# Substitutions in a minibinder against a Delepquintavirus head fiber protein

The starting design is a helical minibinder of 94 residues, modelled against the head fiber protein of Delepquintavirus, or possibly one domain of it.

Target: MALKDLKYVGYGGTGLTDKLPDAVRQLQTFKQAIVDGAAANTNIAVAGITTKAHILSVADLTTPAMVTAAATLPSNGNIRIAGDTTGKKLLVTYLAG

Starting design: SNFHYINQVIGIYTYYRKKGLDYRRVMTAFLEAVLEKGLYKEMNASKEDIEKMVEIAKKLLEEAKKPDSEKSRKKIEELIKELLKVTLKIEENQ

Folding the sequences together gives this model.
Amino acid sequence: MALKDLKYVGYGGTGLTDKLPDAVRQLQTFKQAIVDGAAANTNIAVAGITTKAHILSVADLTTPAMVTAAATLPSNGNIRIAGDTTGKKLLVTYLAG
Amino acid sequence: SNFHYINQVIGIYTYYRKKGLDYRRVMTAFLEAVLEKGLYKEMNASKEDIEKMVEIAKKLLEEAKKPDSEKSRKKIEELIKELLKVTLKIEENQ
């Protein structure tokens, strides 16, 4: 399930309430990884992630705070973050694509 | 791997809020399902840490049911920080 498909699972007709079990079931395919941060714009290994994934959030567990710098998918198995996360534990939440 | 079903709410809040979608309804549906079905029970974590995550999830559910407001959003973000702290504790104990 792509995240754009969630955008179109709507509150129409029968409403979100009628579709909540399916939407929640689809959200249970969210993947999470805890990884060590790195210097800005360097590869961070995330096992199994592909360039078709959709990164939903990156959390700095150490501070703690949400990482607001942009996250990208330069290649299979890697993410990059536009800000420096060296020394932090990161929780990456994503859809597999 | 450390799949923490409750922690998926962080992605829902962060992404759906940023997109201007009705994130509270999605959060409510998700949290109700996780809590009702006991999906957190399969977590590889101590009973104490699981109970803390469940407590935070219940507070997030109560907050997500409220009308959207700056005060309520700040409370959600405070609760998310509490989740991050418990998540780090669980990771450090692995």
């Amino acid at each position: 399930m792509a995240l754009k498909d969630l955008k179109y699972v709507g509150y129409g007709g029968t409403g979100l309430t009628d579709k909540l079990p399916d939407a929640v079931r689809q959200l249970q395919t969210f993947k999470q990884a805890i990884v060590d941060g790195a210097a800005a714009n360097t590869n961070i290994a995330v096992a199994g992630i592909t360039t078709k994934a959709h990164i939903l959030s990156v959390a700095d567990l150490t501070t703690p705070a949400m990482v607001t710098a942009a996250a990208t998918l330069p290649s299979n198995g890697n993410i990059r973050i536009a800000g420096d996360t060296t020394g932090k534990k990161l929780l990456v939440t994503y859809l597999a694509g | 791997s450390n799949f923490h079903y409750i922690n998926q709410v962080i992605g829902i809040y962060t992404y759906y809020r940023k997109k201007g979608l009705d994130y509270r309804r999605v959060m409510t549906a998700f949290l109700e399902a996780v809590l009702e079905k006991g999906l957190y029970k399969e977590m590889n974590a101590s009973k104490e840490d699981i109970e803390k995550m469940v407590e935070i999830a219940k507070k997030l559910l109560e907050e997500a049911k409220k009308p959207d407001s700056e005060k309520s959003r700040k409370k959600i973000e405070e609760l998310i920080k509490e989740l991050l702290k418990v998540t780090l504790k669980i990771e450090e104990n692995q």

The binder's first helix lies across the target's strands. Binder N7 and Q8 hydrogen-bond to target Q32 and F30, respectively, while binder I10, I12, T14, Y15 and Y16 rest against target M66, F30, S57, L56 and L6. From the fourth helix, binder L84, K85, T87 and L88 gather around the target loop carrying L61 and P64, and binder E91 meets target I34.

All structures and binding outcomes here are computed, and none is measured.

## Step 1: G to V at position 11, T to S at position 87

This pair is predicted to bind far more loosely than the starting design, and yields no reliable complex. Binder G11 sits close to target L56, S57 and T93, where valine may not fit. Serine also lacks the methyl group that binder T87 can offer target L61.

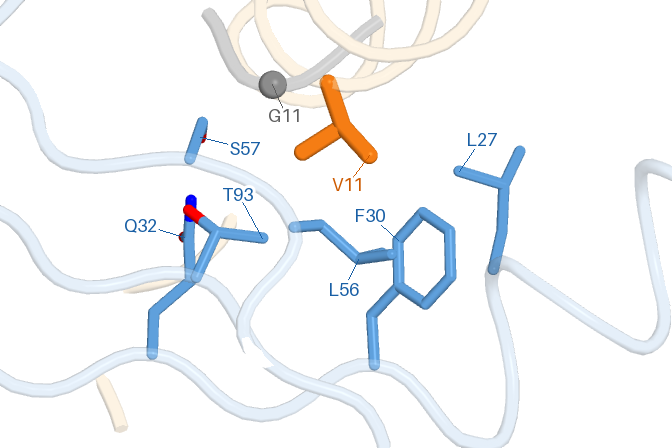
G to V at binder position 11 near target L56, S57 and T93, with the old side chain gray, the new one orange and target residues blue. In every panel, a dashed line is a polar contact in that particular model; the description keeps to bonds found in a majority of the models.

## Step 2: Q to A at position 8, L to F at position 84

One would expect this variant to bind much more weakly than the starting design. Its placement is uncertain. Alanine cannot reproduce binder Q8's hydrogen bond to the target F30 backbone, and phenylalanine may crowd the space binder L84 fills among target A59, L61, P64 and A65.

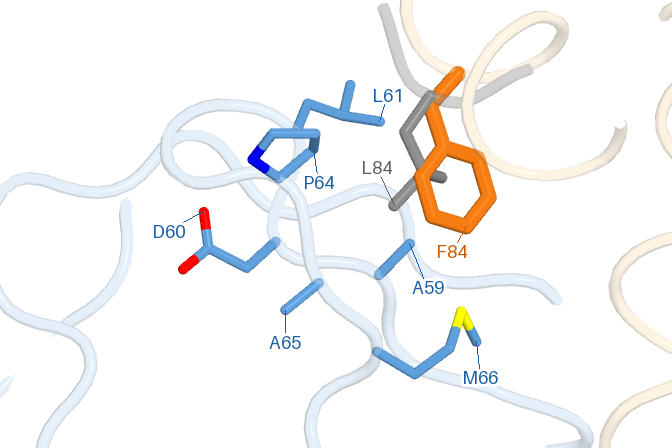
L to F at binder position 84, beside target A59, L61, P64 and A65.

## Step 3: Q to N at position 8, I to L at position 12, F to M at position 30, K to W at position 85

Together these give a large predicted loss in affinity, with no dependable binding position. Binder Q8 and I12 both touch target F30, binder F30 grazes target V24, and binder K85 leans on target P64. With so many surfaces reshaped, no single cause can be assigned.

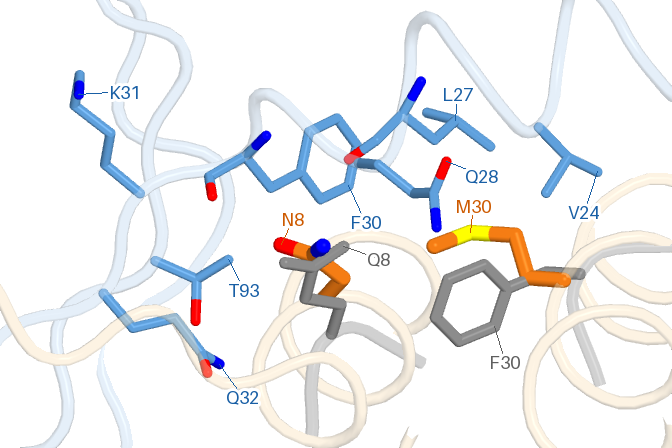
Q to N at binder position 8 and F to M at position 30, overlaid on the earlier pose near target V24, F30 and Q32.

## Step 4: A to I at position 29, K to E at position 85

This variant is modelled as a much weaker binder, and its orientation is unresolved. Isoleucine adds bulk where binder A29 just reaches target V24. Glutamate reverses the charge of binder K85 and shortens the chain lying on target P64. Either could be responsible.

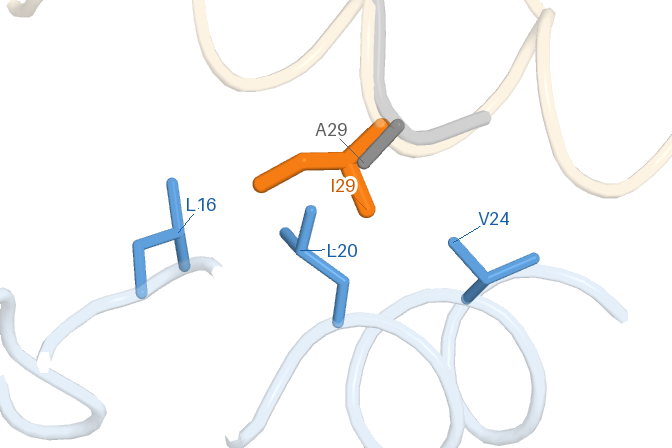
A to I at binder position 29, overlaid on the earlier pose near target L16, L20 and V24.

## Step 5: F to Y at position 3, N to A at position 7, T to I at position 28, E to Y at position 91

Consider these substitutions, which together are predicted to improve binding. Binder Y91 keeps the contact with target I34 and adds target K89, plausibly because its ring covers nonpolar surface better than glutamate. Binder A7 no longer touches target L91 but retains the backbone hydrogen bond to target Q32. Binder Y3 and I28 make no lasting contact.

The binder also shifts, bringing its F30 onto target L27, so the credit stays with the group. This variant becomes the best design so far.

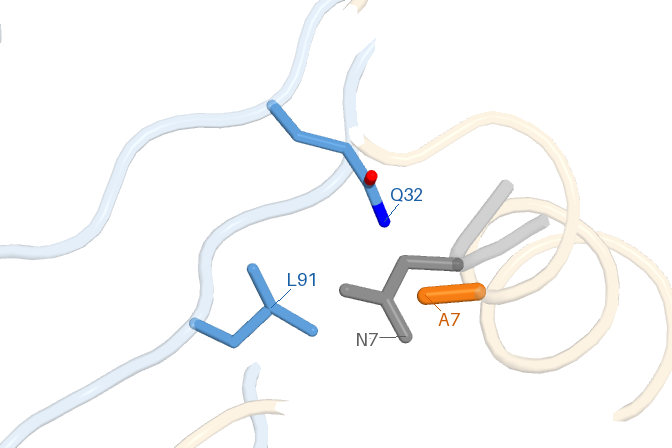
N to A at binder position 7, beside target Q32 and L91.

## Step 6: N to R at position 2, A to K at position 7, L to D at position 21, E to V at position 32

With these substitutions, predicted binding is severely compromised and no clear complex forms. Aspartate puts a charge where binder L21 meets target Y11. Long cationic chains replace binder N2 and A7, both near target Q32, and may crowd it. Binder E32 has no steady contact to lose.

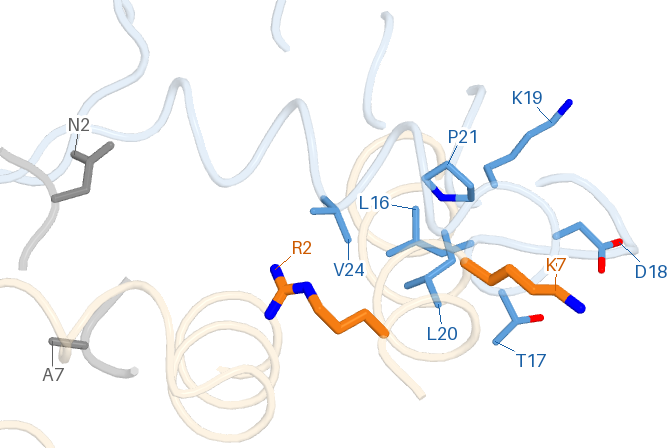
A to K at binder position 7 and N to R at position 2, overlaid on the earlier pose with target L16 through P21 and V24.

## Step 7: Y to F at position 16, Y to F at position 91

The resulting binder is computed to be far looser than the best design so far, with no trustworthy placement. Each substitution removes only a hydroxyl. Binder Y16 brushes target Y11, and binder Y91 lies against target I34 and K89, but neither hydrogen-bonds to the target. The contacts do not explain so large a loss.

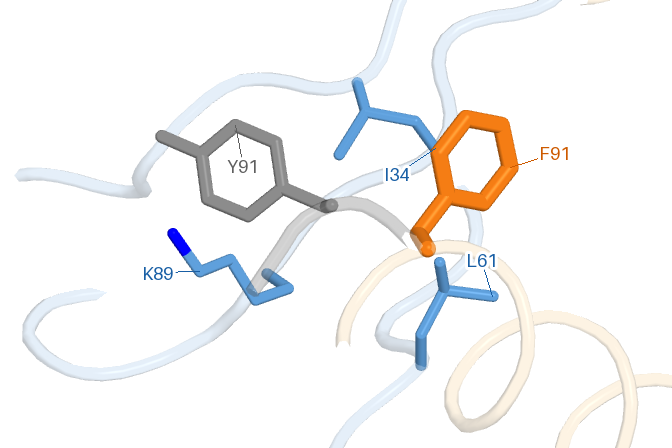
Y to F at binder position 91, beside target I34, L61 and K89.

## Step 8: A to K at position 7, Y to V at position 91

This variant is expected to bind much more weakly, and its position is undetermined. Valine is probably too short to span target I34 and K89 as binder Y91 does. However, lysine at binder position 7, near target Q32, also features in step 6 and could contribute to both losses.

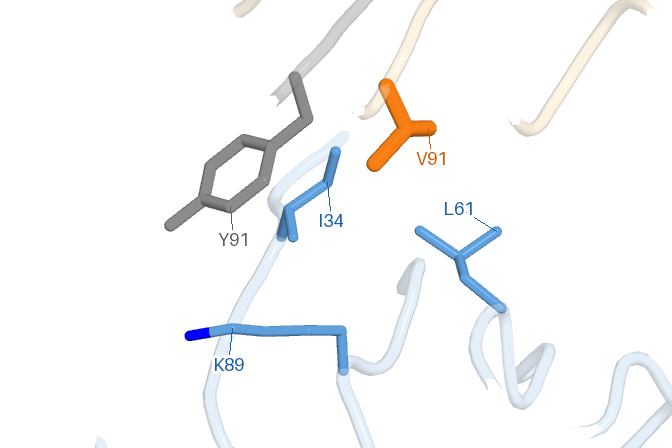
Y to V at binder position 91, overlaid on the earlier pose near target I34, L61 and K89.

## Step 9: K to H at position 85, L to R at position 88

The prediction for this pair is a large loss in affinity. Binder H85 still touches target P64, but binder R88 trades leucine's packing against target L61 and K89 for a hydrogen bond to the target T62 backbone. The binder moves, and its L84 leaves target A59 and L61. New contacts from binder Y15 to target H54 and binder Y16 to target L20 apparently cannot make up for the lost nonpolar packing.

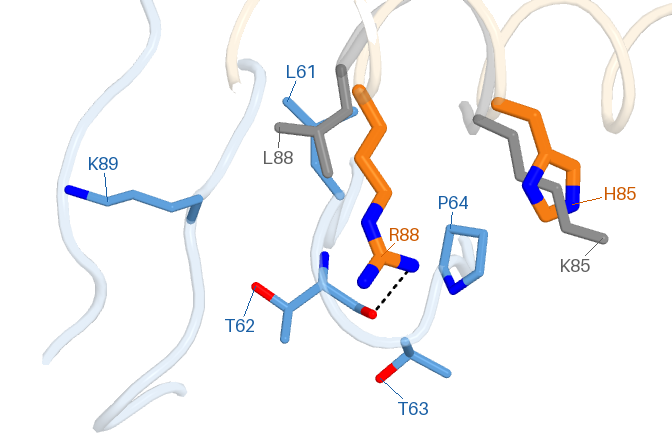
L to R at binder position 88 and K to H at position 85, beside target L61, T62, P64 and K89.

## Step 10: D to Y at position 22, F to L at position 30, V to Q at position 34, L to V at position 84

This variant is predicted to be a far weaker binder and finds no convincing position. Smaller side chains replace binder F30, on target L27, and binder L84, against the target's L61 loop, possibly leaving gaps. Glutamine adds polarity where binder V34 skims target L27. Binder D22 has no stable target contact.

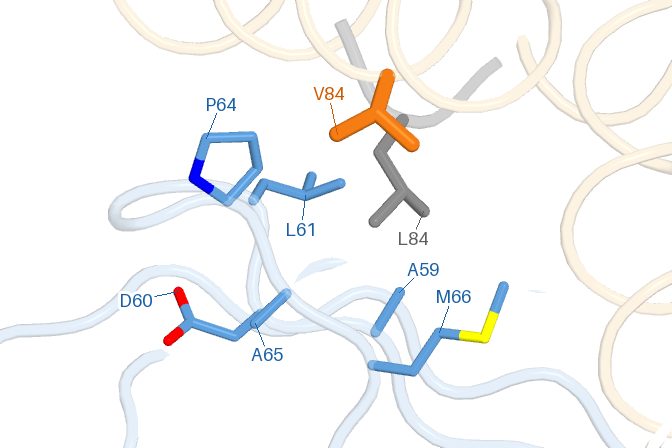
L to V at binder position 84, beside target A59, L61, P64 and A65.

## Step 11: K to R at position 18, T to I at position 87

Consider this pair, which tends to improve binding in the model. Binder I87 meets target L61 as threonine does, but with a larger, wholly nonpolar side chain that likely suits leucine better. Binder R18 lightly reaches target I55 and L56, where lysine has no steady contact, and the binder shifts. Neither substitution is tested alone, and both carry forward into the best design so far.

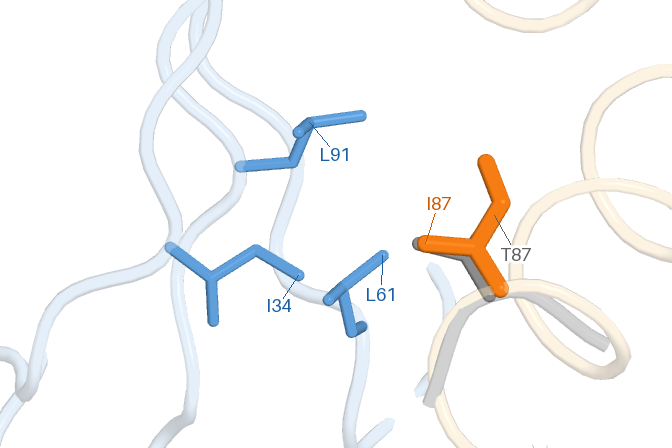
T to I at binder position 87, beside target I34, L61 and L91.

## Step 12: Q to R at position 8, I to N at position 12, V to I at position 26, L to M at position 88

These substitutions would probably compromise binding. Contacts nonetheless grow as the binder moves: its R8 hydrogen-bonds to the target L27 backbone, and its I26 and R25 reach target G10. Binder M88 keeps leucine's partners. Binder N12 still touches target F30, and placing a polar amide against that ring may be costly, though the contacts leave the cause unclear.

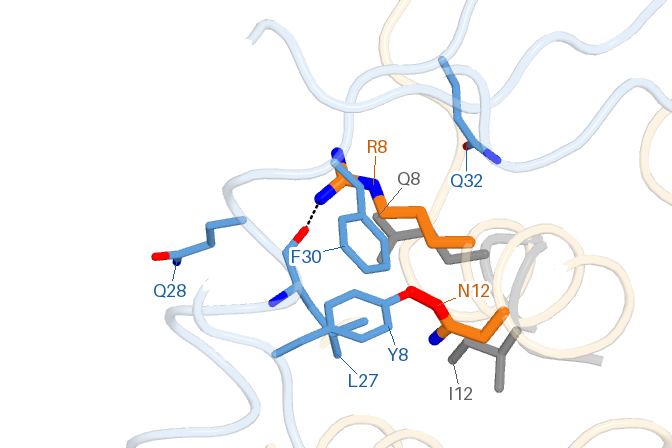
Q to R at binder position 8 and I to N at position 12, beside target L27, F30 and Q32.

## Step 13: H to N at position 4, Q to N at position 8

The resulting binder is predicted to be tighter, and becomes the best design so far. Binder N4 keeps histidine's backbone hydrogen bond to target Q32. Binder N8 stays on target F30 and gains a hydrogen bond to target Q32, which its shorter amide may be better placed to make.

As the binder shifts, its A7 loses the bond to target Q32, its Y3 bonds to the target F30 backbone, and its Y16 reaches target L3. N8 also appears in step 3, so its value may depend on the accompanying residues.

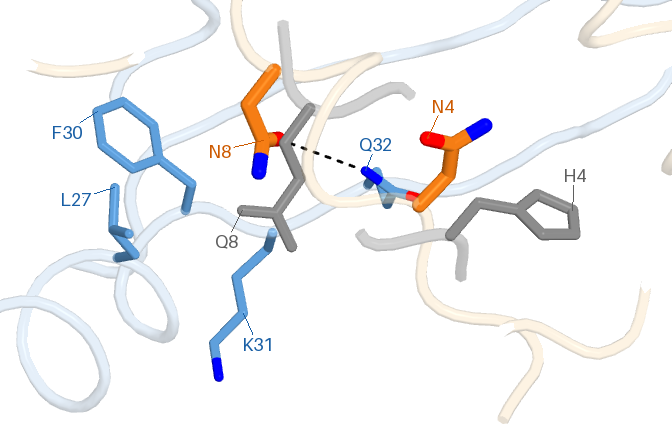
Q to N at binder position 8 and H to N at position 4, beside target F30, K31 and Q32.

## Step 14: R to P at position 18, K to I at position 81

One would expect much weaker binding from this pair, which gives no well-defined complex. Binder R18 only brushes target I55 and L56, as binder K81 does target P64. Proline lacks a backbone amide hydrogen and may distort the first helix, which could matter more than either contact.

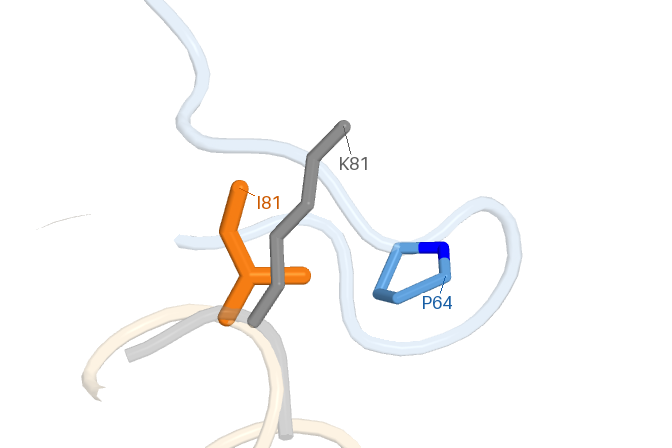
K to I at binder position 81, overlaid on the earlier pose near target P64.

## Step 15: Y to Q at position 3, I to R at position 10

This variant shows a large computed loss in affinity and cannot be placed reliably. Glutamine removes the binder Y3 ring from target F30 and Q32. Arginine brings a charge to where binder I10 rests on nonpolar target M66. Both are plausible causes.

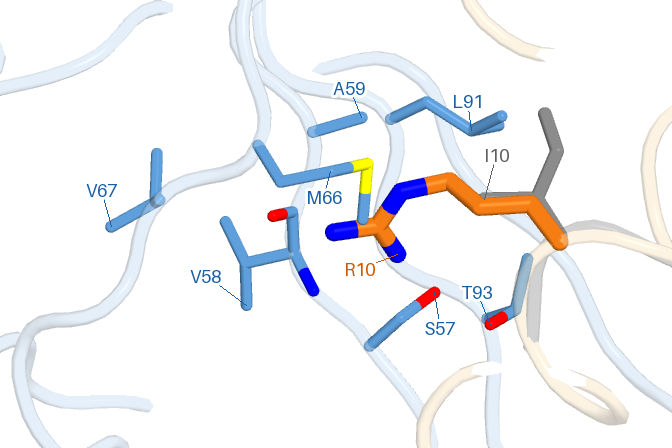
I to R at binder position 10, overlaid on the earlier pose near target A59, M66 and L91.

## Step 16: Y to R at position 5, N to Q at position 8

This variant is a much weaker binder in the prediction. Binder R5 still touches target Q28, but loses tyrosine's hydrogen bond to it and the packing on target L27. Binder Q8 stays on target F30 without bonding to target Q32. Binder Y3 and N4 also lose their hydrogen bonds, although binder A7 regains its own. These neighboring bonds appear to depend on one another.

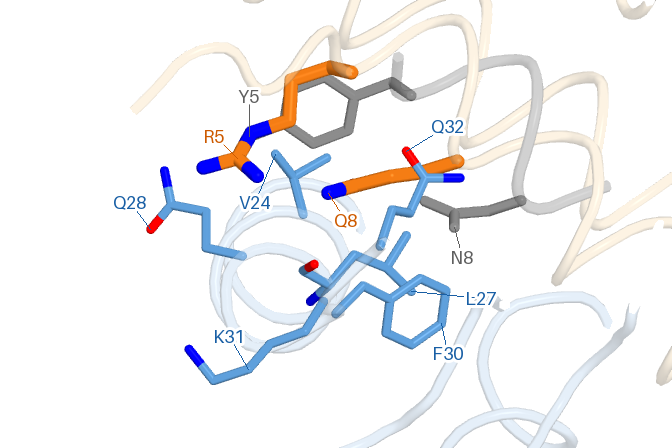
N to Q at binder position 8 and Y to R at position 5, beside target L27, Q28, F30 and Q32.

## Step 17: Y to A at position 5, N to I at position 8, G to D at position 11, E to Y at position 32

Consider this set, which is predicted to worsen binding sharply and leaves the complex unresolved. Binder A5 and I8 cannot make side-chain hydrogen bonds to target Q28 and Q32. Aspartate adds bulk and charge at binder G11, close to target L56, echoing the possible crowding in step 1. Binder E32 has no regular target partner.

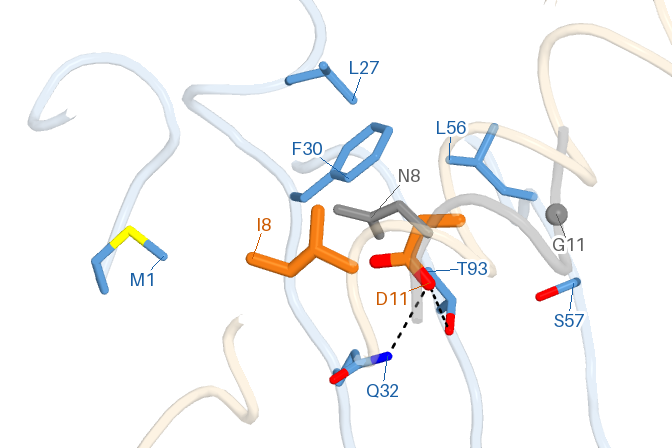
G to D at binder position 11 and N to I at position 8, beside target F30, Q32, L56 and S57.

## The final design and what the target favors

The best design overall comes from step 13 and includes the substitutions of steps 5 and 11. It is predicted to bind far better than the starting design, with a confidently modelled interface.

Final design: SNYNYIANVIGIYTYYRRKGLDYRRVMIAFLEAVLEKGLYKEMNASKEDIEKMVEIAKKLLEEAKKPDSEKSRKKIEELIKELLKVILKIYENQ

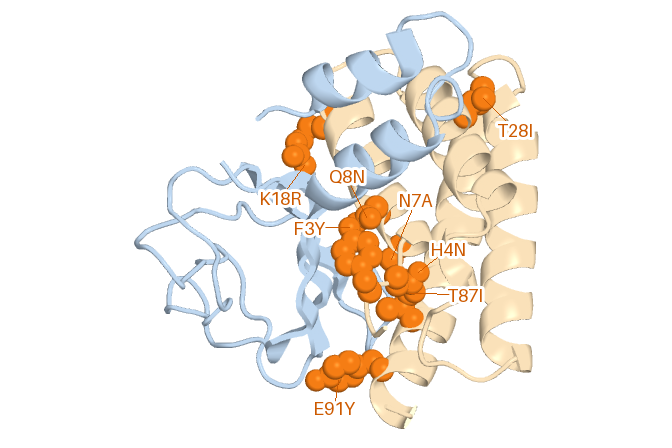
The final complex, with the target pale blue, the binder pale orange and side chains that differ from the start as orange spheres.

Around target Q28, F30 and Q32, the predictions favor aromatic packing combined with hydrogen bonds, supplied by binder Y3, N4, Y5 and N8. Along the first helix, they favor nonpolar I10 and I12 against target M66 and F30, small residues at binder positions 7 and 11, and tyrosines at 15 and 16 near target L3. Binder F30 covers target L27.

Around target L61 and P64, the predictions favor aliphatic binder residues L84, I87 and L88, flanked by K85, with binder Y91 spanning target I34 and K89. They disfavor variants that put charge at binder positions 7, 10, 11 or 88, resize L84, replace Y91 or introduce proline into the first helix. Because every step combines substitutions, these preferences for individual positions remain inferences.